# Editing a minibinder against a Streptomyces carrier domain

The target was a carrier domain-containing protein from Streptomyces.

Target sequence: MPTPPTPGPPPTAEQVSESVRTLLAEVLQRPPTEVDMTQRLTALPGMDSLHLVQTVVTCEKQWSIQLDEEELFDVRTGDDLCALIRRTANAQEGTL

Starting binder sequence: SEEEREELKRLLEKIAKIMERMAERIEEMEKSGDPETREELRELKRWFGILAEEYEILLERLMQ

Predicted structure:
């Protein structure tokens, strides 16, 4: 478990993926091993619109970011969500 | 319960922004008339309706 982040490199793909998988598992009330990060989020058993928005809001709080609604429409899978989170976090650090 | 109300407000604000974008996308897809997106359009409308219903429930909770 990495220490709380200090100013420095953005989160790794593995860090984000593990966090998102755990969050989805909590929202769906299932073991993390049953969360298929490559499956469409809308097809995950028990998933609905509210659970997805709760997931997004929680991710925004955890990473101190704002996930743009237009970009959220391009998110289909848990892996896609992870990519958006990393991209958004990197943009906040790398902005001119 | 001040913290709970603030978190509920934040959630409602995000829901509203998402619904706004969903409505815009639905309108765009209806204007396009592209048969290849017909099933996606139906799915999007279904999810919009579900989210709109949840929004009303949560808003009612906030107003208490």

All structures and outcomes here are computed predictions, untested by experiment.

## 1. I18F + T37E + I57E

In the starting binder, the first incumbent, I18 on helix 1 rested against target V53. Loop residue T37 and helix 2 residue I57 had no stable target contacts. The variant was predicted to leave binding about unchanged and was dropped. F18 still met target V53, while binder L11 lost its contacts and binder I50 gained one with target D48. These shifts may have cancelled out.

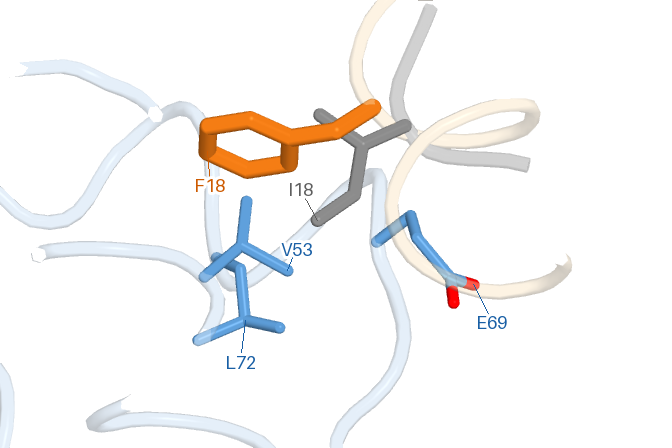
I18F near target V53, E69 and L72, with the old side chain gray, the new one orange and target residues blue. Dashes in these pictures mark polar contacts in a single prediction; the discussion ignores those that don't recur across predictions.

## 2. E24R + W47S + E54N

On helix 1, E24 sat near the like-charged target E70. On helix 2, W47 covered target T42, M47, D48, S49 and L52, and E54 touched target L50. The variant was predicted to boost binding greatly and became the incumbent.

R24 formed a salt bridge with target E70, S47 kept the tryptophan's backbone hydrogen bond to target S49, and binder N54 and L51 both met target L50. Turning repulsion into attraction probably helped, and shedding the bulky ring may have eased the fit, but no edit was isolated.

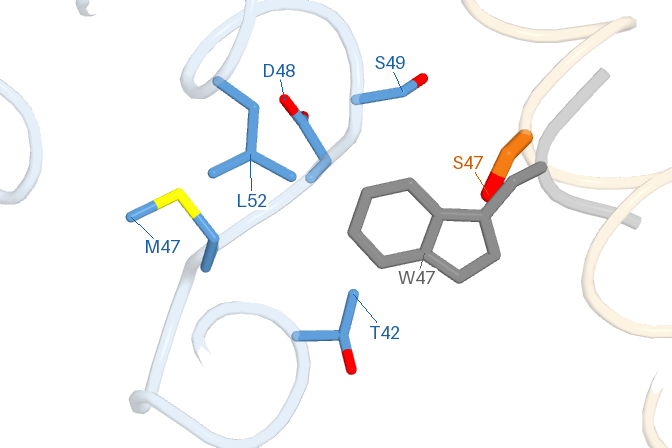
W47S beside target T42, M47, D48, S49 and L52.

## 3. E7L + R24L + I50Y

On helix 1, E7 and R24 formed salt bridges with target K61 and E70, respectively; on helix 2, I50 grazed target D48, S49 and L50. The edits were computed to be unfavorable and were discarded. Y50 hydrogen-bonded to target D48, but losing both ion pairs at once may have outweighed that gain.

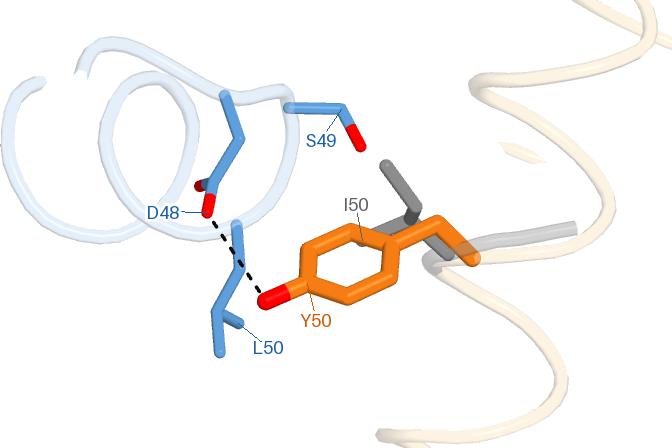
I50Y beside target D48, S49 and L50.

## 4. K17R + I18V + R21V

Along helix 1, K17 touched target E69, I18 touched target V53, and R21 lay against target F73 while pairing with E70. Predicted to strengthen binding, this variant became the incumbent.

R17 gained a salt bridge with target E69, V18 retained the V53 contact, and V21 nestled against target E69 and E70. Binder R25 now paired with target E70. The shorter side chain at 21 may have let the surrounding basic residues settle better around this acidic patch.

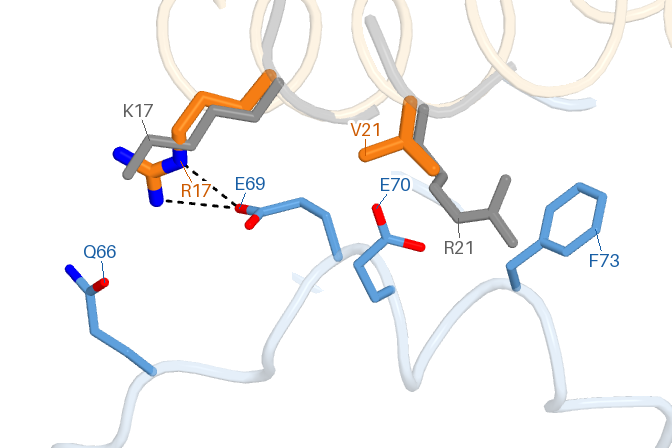
R21V and K17R with target Q66, E69, E70 and F73.

## 5. L11Y + K14M + V18T

On helix 1, L11 contacted target V53 and Q54, and V18 also met V53. Binder K14 stretched across target V53 and V57, forming salt bridges with E60 and E69 and a hydrogen bond to the L67 backbone. The variant was predicted to weaken binding sharply, so the incumbent stayed.

M14 made only hydrophobic contacts, Y11 shifted to target Q54 and V57, and T18 scarcely reached target V53. Methionine can mimic lysine's hydrocarbon stem but not its charged tip, which probably explains part of the loss.

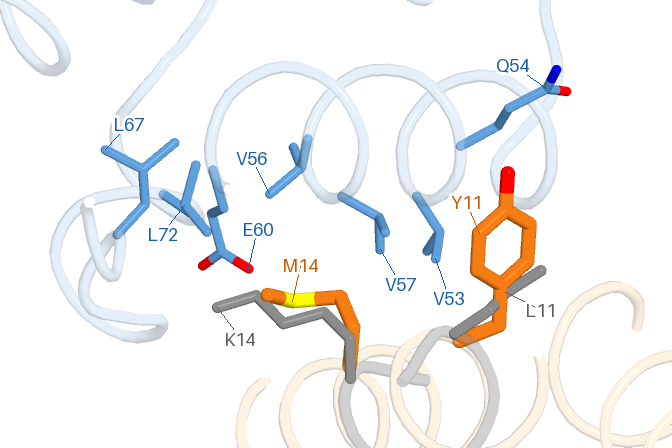
K14M and L11Y with target V53, Q54, V57, E60 and L67.

## 6. E3M + R17I + R25P

On helix 1, E3 brushed target K61, R17 paired with target E69, and R25 paired with target E70 while leaning on F73. These edits were predicted to diminish binding and were dropped. I17 and P25 still touched target E69 and F73, but their salt bridges vanished, as did that of binder R24. Lost positive charge was a likely cause, and proline may also have distorted the helix.

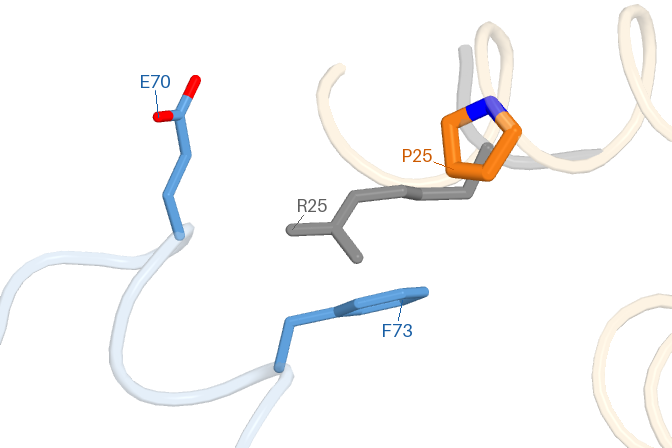
R25P near target E70 and F73.

## 7. E3D + R17K + V21T

Binder E3 lay at the edge of target K61, R17 formed a salt bridge with target E69, and V21 contacted target E69 and E70. The combination was computed to be roughly neutral, and the incumbent remained. D3 had no stable contact, T21 kept valine's partners, and K17 touched target E69 without the bridge. That bridge therefore seemed dispensable, at least while position 17 stayed positive.

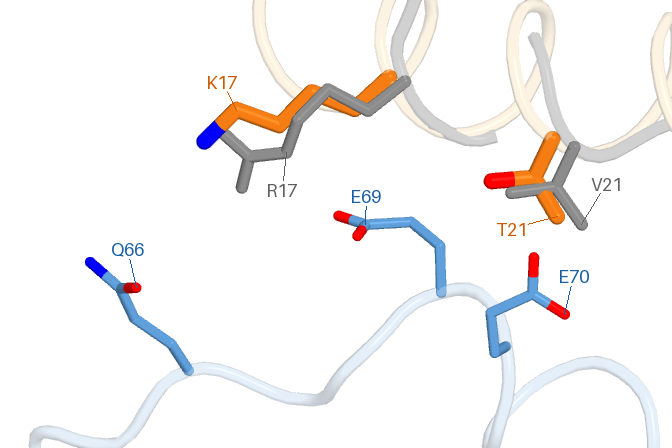
V21T and R17K with target Q66, E69 and E70.

## 8. R25K + S47I + L51K

Binder R25 engaged target E70 and F73. On helix 2, S47 made a backbone hydrogen bond to target S49, and L51 sat against target S49, L50 and V53. The variant was computed to be strongly unfavorable and was rejected. It could not be placed reliably on the target, so contacts offered no explanation. Putting a charged lysine into the largely hydrophobic site of binder L51 was one plausible cause.

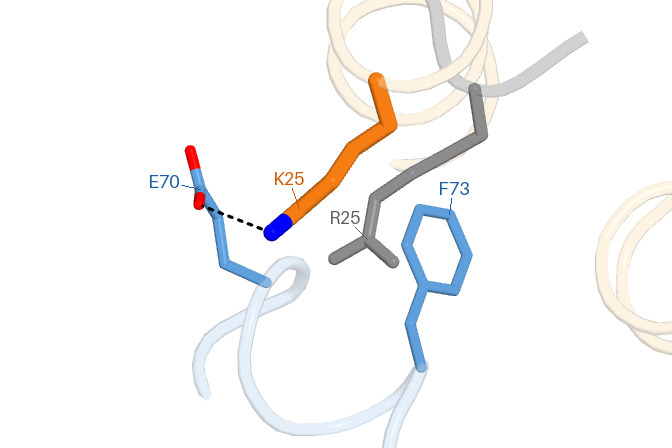
R25K near target E70 and F73.

## 9. K14R + I15Y + R25V

Binder K14 held its network with target V53, V57, E60, L67 and E69. Its neighbor I15 touched target V53, and R25 engaged target E70 and F73. The edits were predicted to diminish binding severely and were discarded. No trustworthy bound arrangement emerged. Larger side chains at 14 and 15 may have crowded the interface, while valine at 25 could offer no charge.

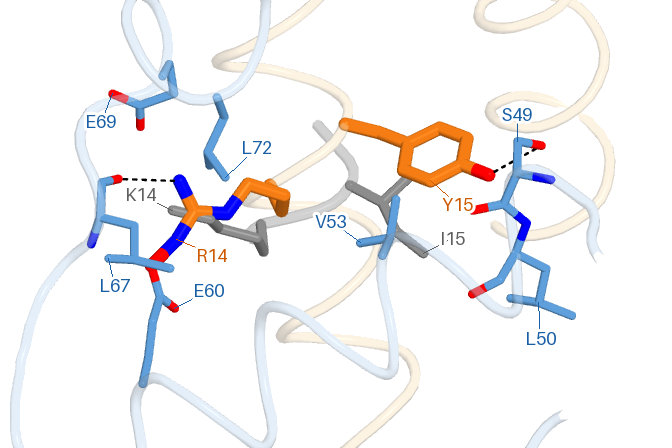
K14R and I15Y with target L50, V53, E60, L67 and E69.

## 10. L11T + R25Q + L51F

Binder L11 met target V53 and Q54, R25 met target E70 and F73, and L51 met target S49, L50 and V53. Predicted to weaken binding greatly, the variant was set aside.

T11 only skimmed the target, Q25 kept target F73 without the salt bridge, and F51 lost target L50. The hydrogen bond from binder S47 also disappeared. Poorer seating of both helices probably compounded the loss of charge.

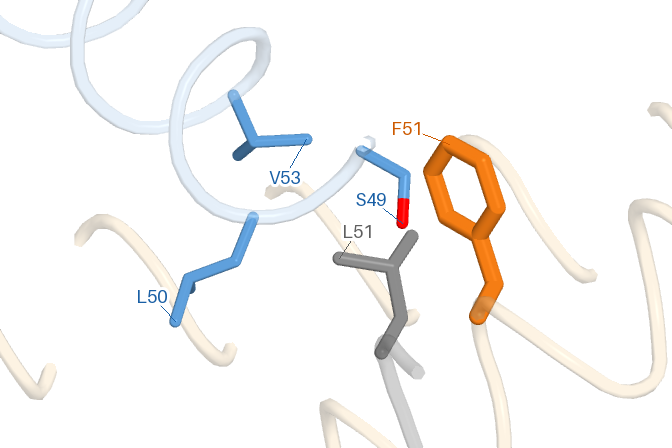
L51F beside target S49, L50 and V53.

## 11. V21A + R25I + N54F

Binder V21 lay against target E69 and E70, R25 engaged target E70 and F73, and N54 touched target L50. This set was computed to be highly unfavorable, leaving the incumbent in place.

A21 and I25 both contacted target F73, and F54 still met target L50. However, the salt bridge at 25 was gone, and binder S47, I50 and L51 each lost an interaction. Added hydrophobicity apparently could not make up for these losses.

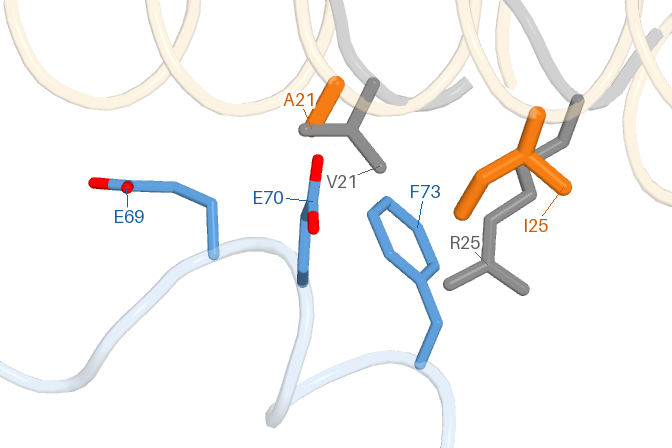
V21A and R25I with target E69, E70 and F73.

## 12. I15V + R17Q + E40S

Binder I15 touched target V53, R17 paired with target E69, and E40 on helix 2 grazed target F73. The variant was predicted to weaken binding and was dropped. V15 and Q17 kept their neighbors, though without the salt bridge, and S40 had no stable contact. A neutral residue facing target E69, or less bulk against target V53, may have been responsible.

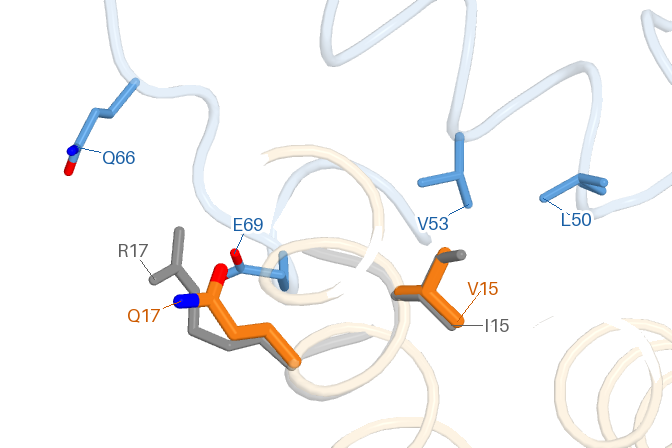
I15V and R17Q with target L50, V53, Q66 and E69.

## 13. L11I + I50L + L51I

Binder L11 contacted target V53 and Q54, I50 rested on target D48, and L51 met target S49, L50 and V53. These isomer swaps were predicted to diminish binding steeply and were rejected.

I11 moved to target V57, the binder's new L50 lost contact, I51 kept only target S49, and binder S47 lost its hydrogen bond. Because leucine and isoleucine differ in branching rather than size, the result suggested that this surface was sensitive to side-chain shape.

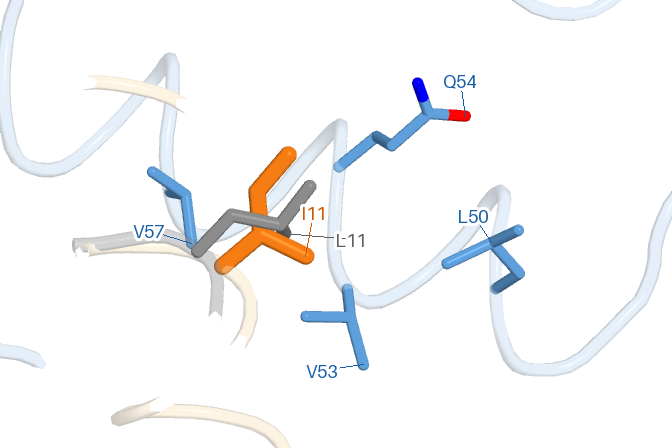
L11I near target L50, V53, Q54 and V57.

## 14. R24Q + E43D + L44K

Binder R24 formed a salt bridge with target E70. On helix 2, E43 had no stable partner and L44 touched target F73. The variant was predicted to boost binding and became the incumbent.

Q24 only brushed target E70, but D43 hydrogen-bonded to target T42, and K44 lay against target F73 while hydrogen-bonding to its backbone. Binder M22 and M29 also reached that phenylalanine, and R25 added a salt bridge with target D74. Together, these gains probably outweighed the bridge lost at 24.

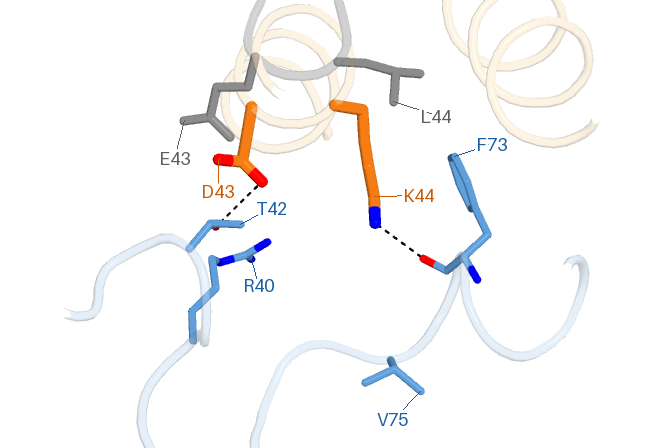
L44K and E43D with target R40, T42, F73 and V75.

## 15. E3Q + M22I + R38E

On helix 1, M22 rested against target F73; neither E3 nor the helix 2 residue R38 had a stable target contact. Computed to be unfavorable, the variant was discarded. Q3 and E38 made no lasting contacts, I22 hardly reached target F73, and binder M29 and D43 lost their partners. Methionine's longer, flexible chain may have suited the aromatic ring better, although the accompanying charge changes could also have mattered.

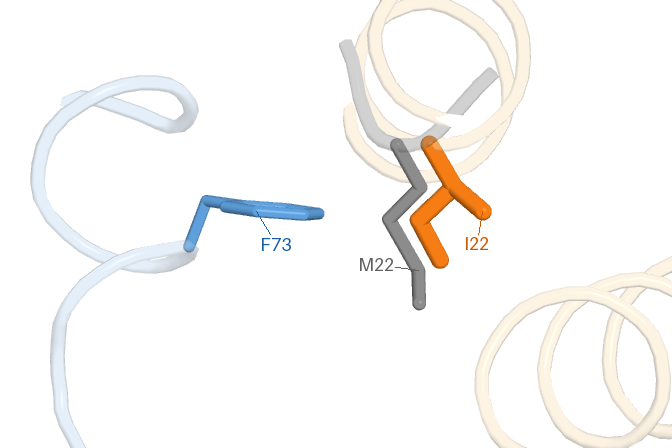
M22I beside target F73.

## 16. I15T + R25V + L51I

Binder I15 touched target V53, and L51 touched target S49 and V53. Binder R25 paired with target E70 and D74 while contacting F73. The edits were predicted to weaken binding drastically, and the incumbent stood. The modelled complex was too uncertain for its contacts to be read. Disturbed packing around target V53 and the missing charge at 25 were plausible causes.

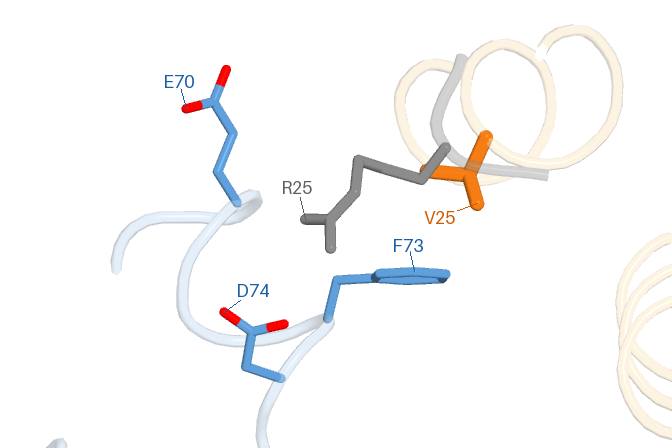
R25V near target E70, F73 and D74.

## What this target wants from a binder

The best design was variant 14, which also inherited edits from variants 2 and 4. It differed from the start by K17R + I18V + R21V + E24Q + E43D + L44K + W47S + E54N, a set predicted to strengthen binding greatly, and its interface was modelled with confidence.

Final binder sequence: SEEEREELKRLLEKIARVMEVMAQRIEEMEKSGDPETREELRDKKRSFGILAENYEILLERLMQ

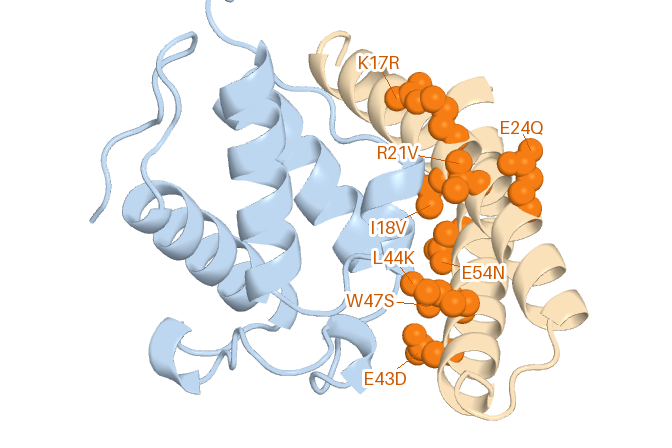
The final complex, with the target pale blue, the binder pale orange and side chains that differ from the start as orange spheres.

The predictions favored a closely fitted aliphatic core, with binder L11, I15 and L51 around target V53. Beside it, they favored long, positive side chains facing the target's acids: K14 for target E60 and E69, arginine or lysine at 17 for E69, and R25 for E70 and D74. Binder position 21 accepted valine or threonine, and position 24 could be neutral.

Around target F73, the favored binder residues were the flexible M22, M29 and K44. Compact polar residues completed the helix 2 face, with D43 at target T42, S47 at target S49 and N54 at target L50.

The predictions argued against reshaping the core, even with isomers, putting polar or charged groups into it, replacing binder K14 or R25, or neutralizing position 17. Restoring an acid at 24 or tryptophan at 47 also looked unpromising. Because every variant combined several edits, each of these single-position preferences remains an inference.